Reading a Nanobody Interface One Substitution at a Time

An arginine on a surface strand gives this binding site its character. A second arginine, on a helix, lies within reach of the same binder side chain, so the site has a concentrated patch of positive charge. Around it are a few greasy helix residues and, further along, several glutamates. The target is a Dabb family protein from a Nitrospinota bacterium, and the sequence shown may be only one domain of it. The binder is a nanobody, a single antibody domain that makes contact mostly through three loops, CDR1, CDR2 and CDR3. Everything here about structure and binding is computed by prediction, not measured at the bench, so whether any of these designs really binds is unknown.

Target sequence: MIRHVVLFKLKEGFGPEHGKRLADALTALKGSTGGLMVECETGLDVVRGGNSYDLALNTVFRSVGDLEKYRVHPEHKKVLELIGELCSTRCAVDYEIKAG

Starting binder sequence: QVQLQESGGGLVQAGGSLRLSCAASGSTDDINVMGWYRQAPGKQRELVAHSTRRGRTLYADSVKGRFTISRDNAKNTVYLQMNSLKPEDTAVYYCNALDFDVYDYMAHYWGQGTQVTVSS

Residues are numbered sequentially along each chain as shown, not by an antibody scheme. The strand arginine is the target's Arg90 and the helix one is its Arg71. In the starting binder, Asp104 in CDR3 forms salt bridges with both. Each step below changes one or two binder residues in the best design so far, called the baseline. Try to answer each question before reading on.

Suppose Val33 to Thr were introduced into the binder. What would happen to its binding? It would probably weaken, and by a large margin in the prediction, so the baseline stays as it was. Val33 sits in CDR1 and packs against the target's Gly84, on a helix. Thr33 gives up that packing for a side-chain hydrogen bond to the backbone of Gly84. The two side chains are similar in size, so the likely problem is polarity: a nonpolar contact seems to be worth more here than the new hydrogen bond.

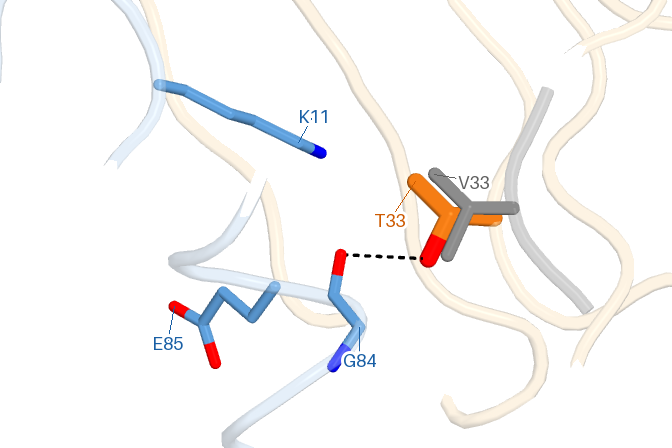
Close-up of Val33 to Thr, with the old side chain in gray, the new one in orange and the target's Lys11, Gly84 and Glu85 in blue. Throughout, dashed lines are the polar contacts of just the one model drawn; the text goes by what most predictions agree on, which may be fewer bonds.

Assuming the Arg56 to Lys variant were built, would it beat the baseline at binding the target? Probably not; the two are predicted to be about even, and the baseline is kept. Arg56, in CDR2, packs on the target's Glu85 and forms a salt bridge with it, while sitting near the like-charged Arg21. Lys56 does all of this too. Both side chains are long and positively charged, which probably explains the tie.

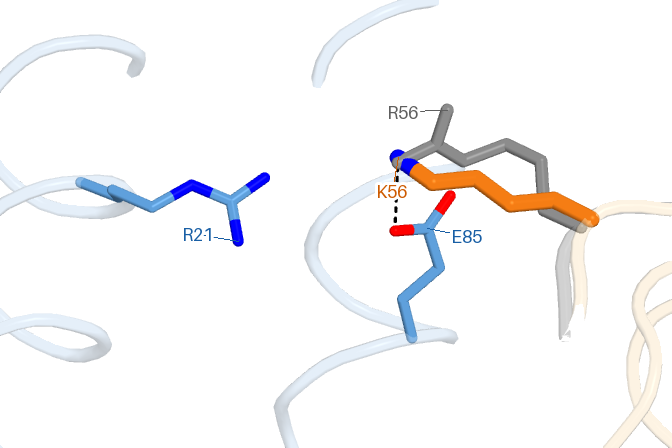
Close-up of Arg56 to Lys, with the target's Arg21 and Glu85.

Do Leu58 to Tyr and Phe100 to Val, made together, hurt the binder's binding? No, the pair is predicted to help, and both substitutions join the baseline. In CDR2, Leu58 packs on the target's Phe14, and Tyr58 does the same. In CDR3, Phe100 packs on Leu80 and Gly84, while the smaller Val100 keeps only Leu80. Nearby, the binder's His50 now also reaches Phe14, and Met106 reaches Cys87. An aromatic ring facing Phe14 is plausible chemistry, but the step cannot say which substitution matters more.

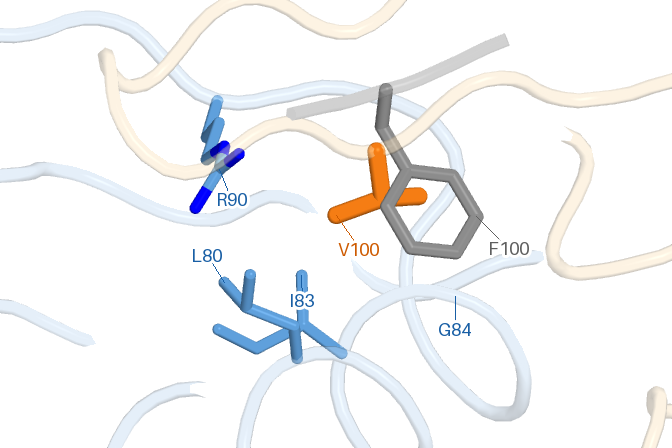
Close-up of Phe100 to Val, with the target's Leu80, Ile83, Gly84 and Arg90.

Is the double substitution Asp104 to Asn and Tyr105 to Trp expected to increase the affinity of the binder for the target? No; a decrease is expected, and the baseline stands. Asn104 still packs on the target's Arg90 and Ala92, but both salt bridges are gone, along with the backbone hydrogen bond to Arg90. Trp105 also loses its own backbone hydrogen bond to Arg90 and keeps only a glancing contact. Asn is close to Asp in size but carries no charge, so the lost charge pairing is a likely part of the cost, though Trp105 may share the blame.

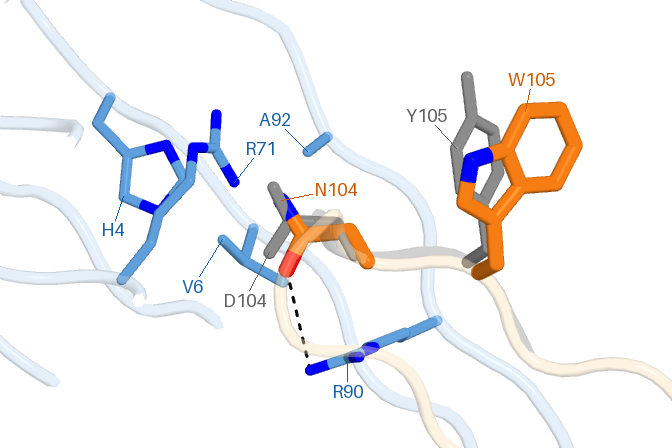
Close-up of Asp104 to Asn and Tyr105 to Trp, with the target's His4, Val6, Arg71, Arg90 and Ala92.

What does the pair Thr52 to Ala and His108 to Leu do to binding? It is predicted to weaken it severely, so neither substitution is kept. Ala52, in CDR2, still packs on the target's Glu85, as Thr52 did. The clearer loss is in CDR3, where the side chain of His108 makes a hydrogen bond to the backbone of Ser88 and Leu108 makes no lasting contact. A leucine side chain cannot form hydrogen bonds, which may account for some of the drop, but the two changes were not tested apart.

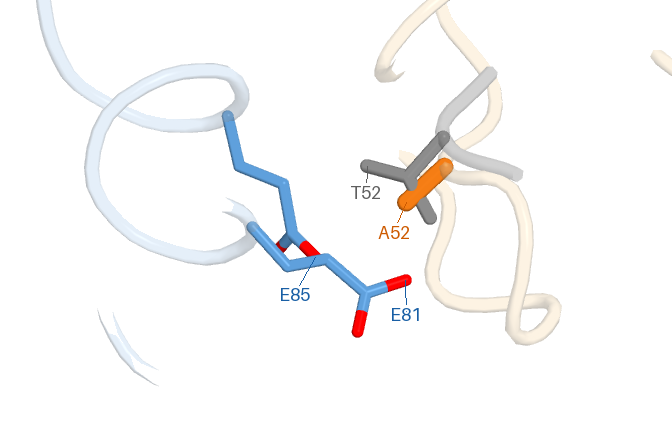
Close-up of Thr52 to Ala, with the target's Glu81 and Glu85.

Suppose Met106 to Ser were introduced into the binder. What would happen to its binding? It would probably weaken, and the baseline is unchanged. Met106, in CDR3, packs against five target residues: Ile83, Cys87, Ser88, Thr89 and Arg90. Ser106 replaces all that with one hydrogen bond to Arg90, and the neighboring Asp104 loses its backbone hydrogen bond to the same arginine. Serine is probably too small to fill the space methionine leaves.

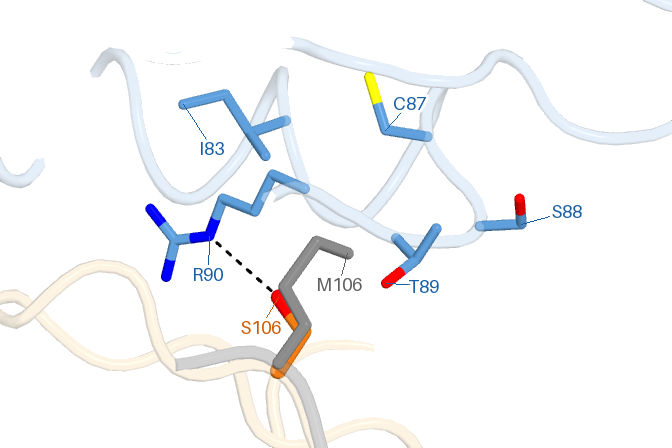
Close-up of Met106 to Ser, with the target's Ile83, Cys87, Ser88, Thr89 and Arg90.

Assuming a variant with His50 to Trp and Arg53 to His were built, would it beat the baseline at binding the target? Probably not; it is predicted to fall short, and the baseline remains. His50, in CDR2, hydrogen-bonds to the target's Lys11 and packs on Lys11, Phe14 and Glu85. Trp50 keeps only the packing on Glu85. Arg53 has just a light touch on Glu81, and His53 loses even that. The larger tryptophan seems a poorer fit for this spot, though the paired change leaves some doubt.

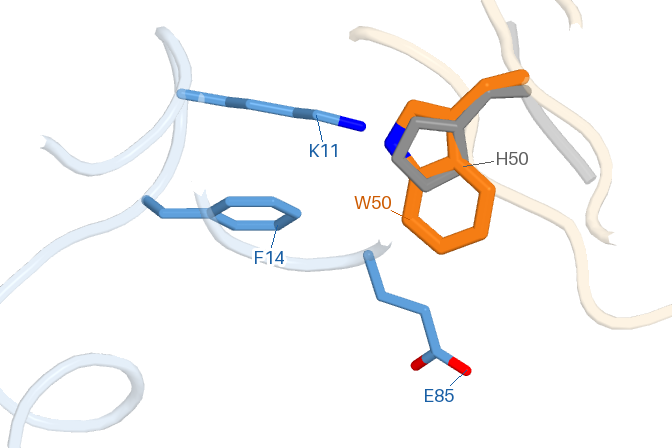
Close-up of His50 to Trp, with the target's Lys11, Phe14 and Glu85.

Does Tyr105 to Phe hurt the binder's binding? No, binding is predicted to be essentially unchanged, and the baseline is kept. Tyr105, in CDR3, contributes a hydrogen bond to the target's Arg90 through its backbone, and Phe105 makes the same one. The two side chains differ only by a hydroxyl group, which apparently does little here.

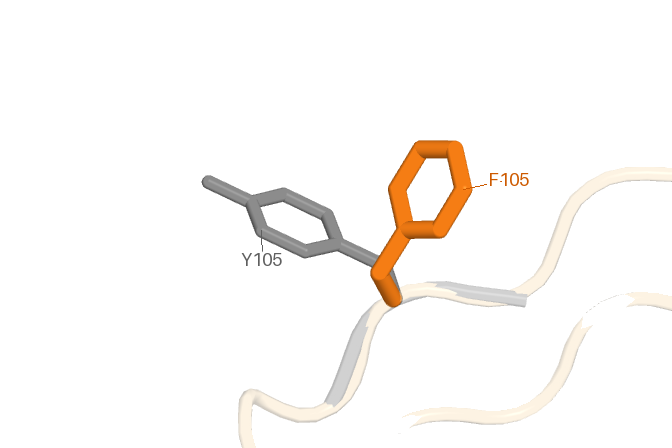
Close-up of Tyr105 to Phe, where no target residue is close enough to be drawn.

Is Asp99 to Glu expected to increase the affinity of the binder for the target? Yes, an increase is expected, and Glu99 joins Tyr58 and Val100 in the baseline. Yet this CDR3 residue makes no lasting contact with the target before or after the change. Charge is preserved and the side chain is slightly longer, but the contacts do not explain the gain.

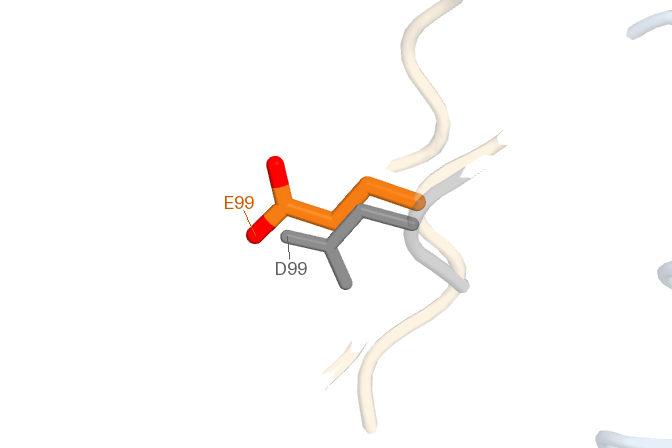
Close-up of Asp99 to Glu, where no target residue is close enough to be drawn.

What does Asp104 to Gly do to binding? It is predicted to weaken it, so Asp104 stays. This time the position is tested alone. Gly104 only grazes the target's Leu80 and Arg90, and the salt bridges to Arg71 and Arg90 disappear. The backbone hydrogen bonds from Asp101 to Arg90 and from Val102 to Arg71 are lost as well. Glycine has no side chain to offer the two arginines, which probably accounts for much of the loss.

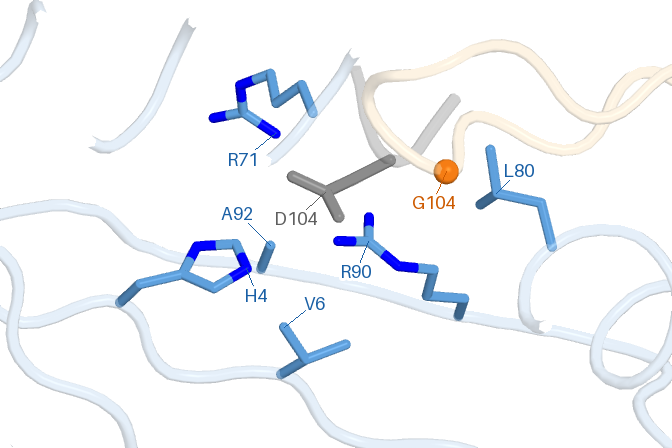
Close-up of Asp104 to Gly, with the target's His4, Val6, Arg71, Leu80, Arg90 and Ala92.

Suppose Asp101 to Glu and Asp104 to Pro were introduced into the binder together. What would happen to its binding? It would probably weaken, and the baseline does not move. Glu101 keeps the backbone hydrogen bond to the target's Arg90 that Asp101 made. Pro104 also keeps a backbone hydrogen bond to Arg90 and still packs on Arg90 and Ala92, but it has no charge with which to pair with Arg71 or Arg90. That missing charge is the likeliest reason, although Glu101 cannot be cleared entirely.

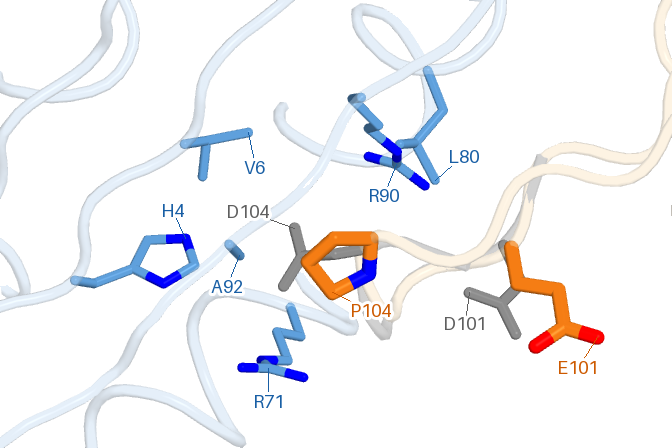
Close-up of Asp101 to Glu and Asp104 to Pro, with the target's His4, Val6, Arg71, Leu80, Arg90 and Ala92.

Assuming a variant with Val33 to Arg and Val100 to Tyr were built, would it beat the baseline at binding the target? Probably not; it is predicted to fall far short, and both valines remain. In the baseline, Val33 packs on the target's Gly84 and Val100 on Leu80. For the variant, the prediction does not settle on a trustworthy placement of the binder, so its contacts cannot be read. Both new side chains are much larger than valine, and crowding is a reasonable guess, but no more than that.

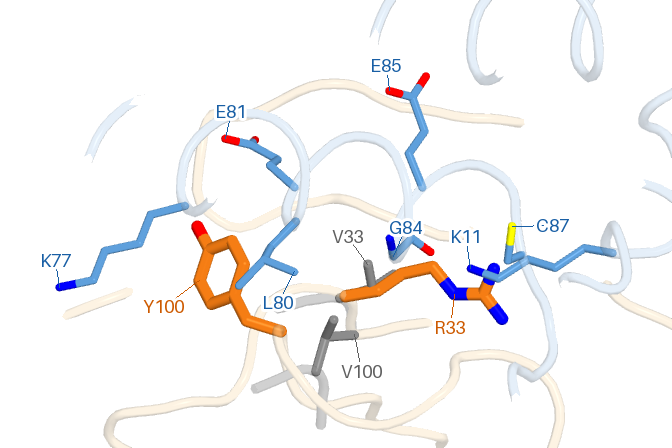
Close-up of Val33 to Arg and Val100 to Tyr, with the variant laid onto the earlier design's pose and the target's Lys11, Lys77, Leu80, Glu81, Gly84, Glu85 and Cys87 drawn.

Does Met106 to Trp hurt the binder's binding? Yes, it is predicted to hurt badly, and Met106 is retained. Trp106 packs on the same five target residues as methionine, so the damage shows up elsewhere. Asp101 and Tyr105 lose their backbone hydrogen bonds to the target's Arg90, and Asp104 no longer packs on Ala92. The bulk of tryptophan may be pushing the rest of the loop out of place.

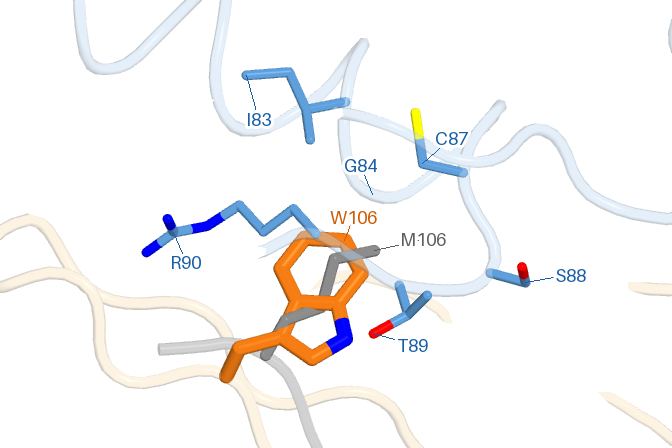
Close-up of Met106 to Trp, with the target's Ile83, Gly84, Cys87, Ser88, Thr89 and Arg90.

Is the pair Asn32 to Lys and Val102 to Glu expected to increase the affinity of the binder for the target? Yes, an increase is expected, and both substitutions enter the baseline. In CDR1, Asn32 only brushes the target's helix, whereas Lys32 packs on Glu81, a residue of opposite charge. In CDR3, Glu102 keeps the backbone hydrogen bond to Arg71 and the packing on it, while giving up Val102's packing on Lys77 and Leu80. Each new charge suits its surroundings, which may be why the pair does well, but the gain cannot be divided between them.

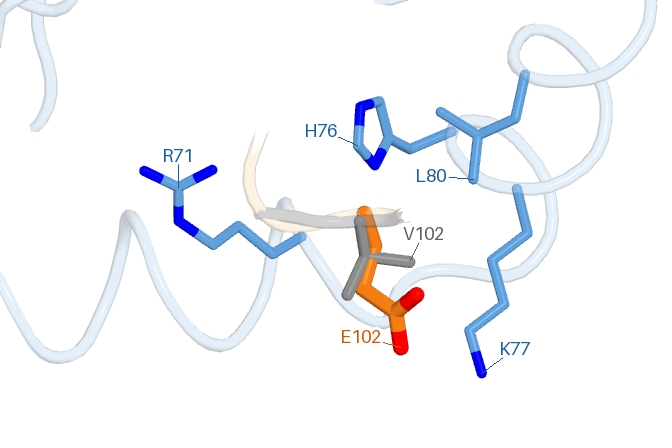
Close-up of Val102 to Glu, with the target's Arg71, His76, Lys77 and Leu80.

What does the pair Lys32 to Leu and Asp104 to Gly do to binding? It is predicted to weaken it greatly, so the baseline holds. Leu32 still packs on the target's Glu81, but without a positive charge. Gly104 keeps a backbone hydrogen bond to Arg90 and loses both salt bridges. In CDR2, Thr52 also lets go of Glu81. Both substitutions remove a charge that has an opposite partner nearby, a likely cause, though their shares are unknown.

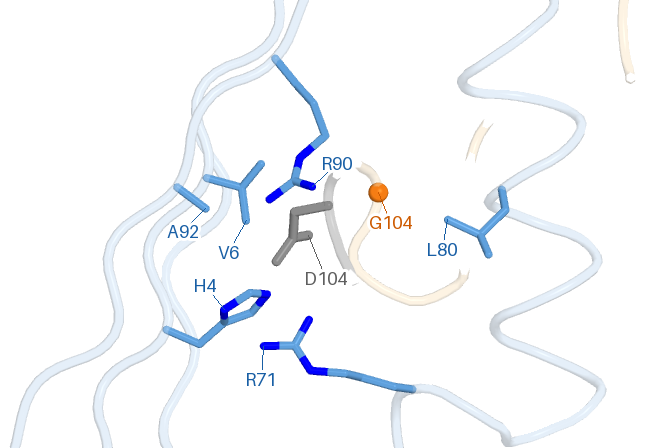
Close-up of Asp104 to Gly, with the target's His4, Val6, Arg71, Leu80, Arg90 and Ala92.

Suppose Lys32 to Arg and Val100 to Ser were introduced into the binder together. What would happen to its binding? It would probably weaken, again by a large margin, and the baseline is untouched. Arg32 keeps the positive charge but loses the packing on the target's Glu81, with only a faint contact to Leu80. Ser100 gives up Val100's packing on Leu80 and Ile83. A small polar side chain is a poor match for those two greasy residues, which may be part of the reason.

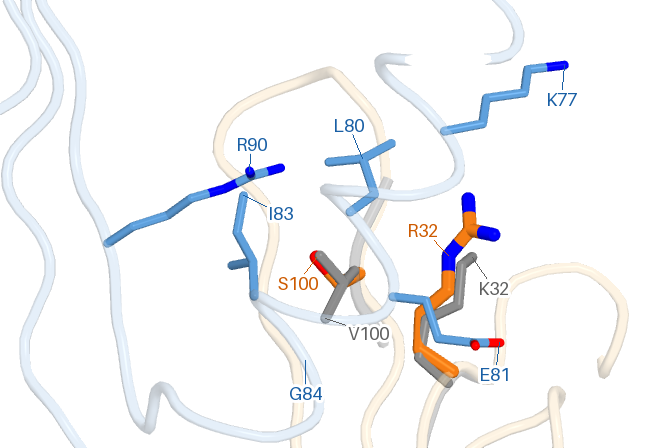
Close-up of Lys32 to Arg and Val100 to Ser, with the target's Lys77, Leu80, Glu81, Ile83, Gly84 and Arg90.

Assuming a variant with Arg56 to Asn and Asp104 to Leu were built, would it beat the baseline at binding the target? Probably not; it is predicted to fall short, and the baseline is kept. Leu104 finds new packing on the target's Val6 and Phe8 and keeps a backbone hydrogen bond to Arg90, but the salt bridges to Arg71 and Arg90 are gone. Asn56 hardly meets Glu85, so that salt bridge goes too. Lost charge pairing at both positions probably outweighs the added greasy contact.

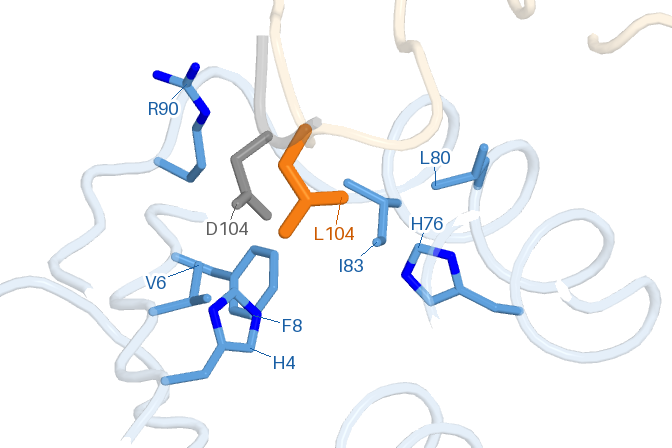
Close-up of Asp104 to Leu, with the target's His4, Val6, Phe8, His76, Leu80, Ile83 and Arg90.

Do Arg56 to Leu and Tyr105 to Leu, made together, hurt the binder's binding? Yes, the pair is predicted to hurt it, and neither is adopted. Leu105 preserves the backbone hydrogen bond to the target's Arg90. Leu56 has no charge, loses the salt bridge to Glu85 and retains only slight contact with it. That loss is the more visible one, but a contribution from Leu105 cannot be excluded.

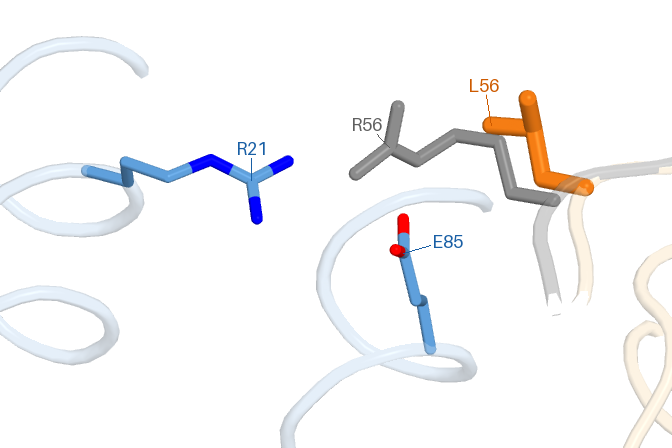
Close-up of Arg56 to Leu, with the target's Arg21 and Glu85.

The best design is therefore the baseline that gained Lys32 and Glu102. It carries five substitutions relative to the start: Asn32 to Lys, Leu58 to Tyr, Asp99 to Glu, Phe100 to Val and Val102 to Glu. It is predicted to bind far better than the starting design, with a confidently modelled interface.

Final binder sequence: QVQLQESGGGLVQAGGSLRLSCAASGSTDDIKVMGWYRQAPGKQRELVAHSTRRGRTYYADSVKGRFTISRDNAKNTVYLQMNSLKPEDTAVYYCNALEVDEYDYMAHYWGQGTQVTVSS

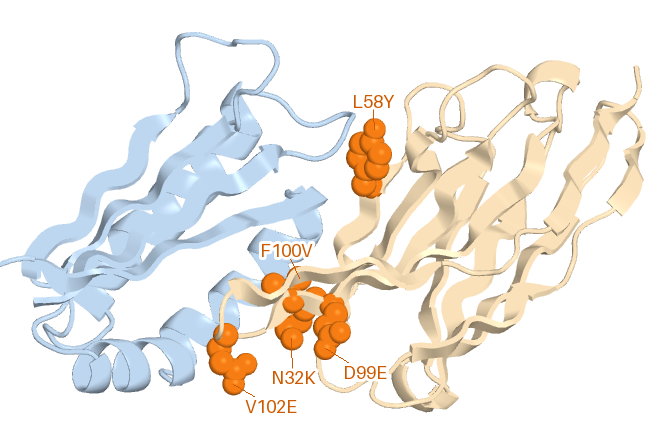
The whole final complex, with the target in pale blue, the binder in pale orange and the side chains that differ from the start shown as orange spheres.

What does this target want from a binder? Above all, the predictions favor a negative charge at position 104, facing the target's Arg71 and Arg90. Asn, Gly, Pro and Leu all did worse there, and Gly did so on its own. At position 106 they favor a medium-sized, flexible, nonpolar side chain: Ser is too small and Trp apparently too large. At position 33 they favor a small nonpolar residue against Gly84, since even the modest switch to Thr was costly.

Other lessons are less certain because changes came in pairs. Position 56 seems to want a positive charge for Glu85: Lys matched Arg, while Asn and Leu each appeared in a losing pair. Position 100 seems to suit a compact nonpolar side chain beside Leu80 and Ile83, with Tyr and Ser both in pairs that fell far behind. Lys32 near Glu81, Glu102 near Arg71 and Tyr58 against Phe14 all arrived in winning pairs. His50 and His108 look worth keeping for their hydrogen bonds. At position 105 the backbone makes the key contact, so Phe serves as well as Tyr, but Trp and Leu came only in losing pairs. The benefit of Glu99 remains unexplained. In general, the predictions advise against removing a charge that already has an opposite partner, and against trading a well-packed nonpolar side chain for a single new hydrogen bond.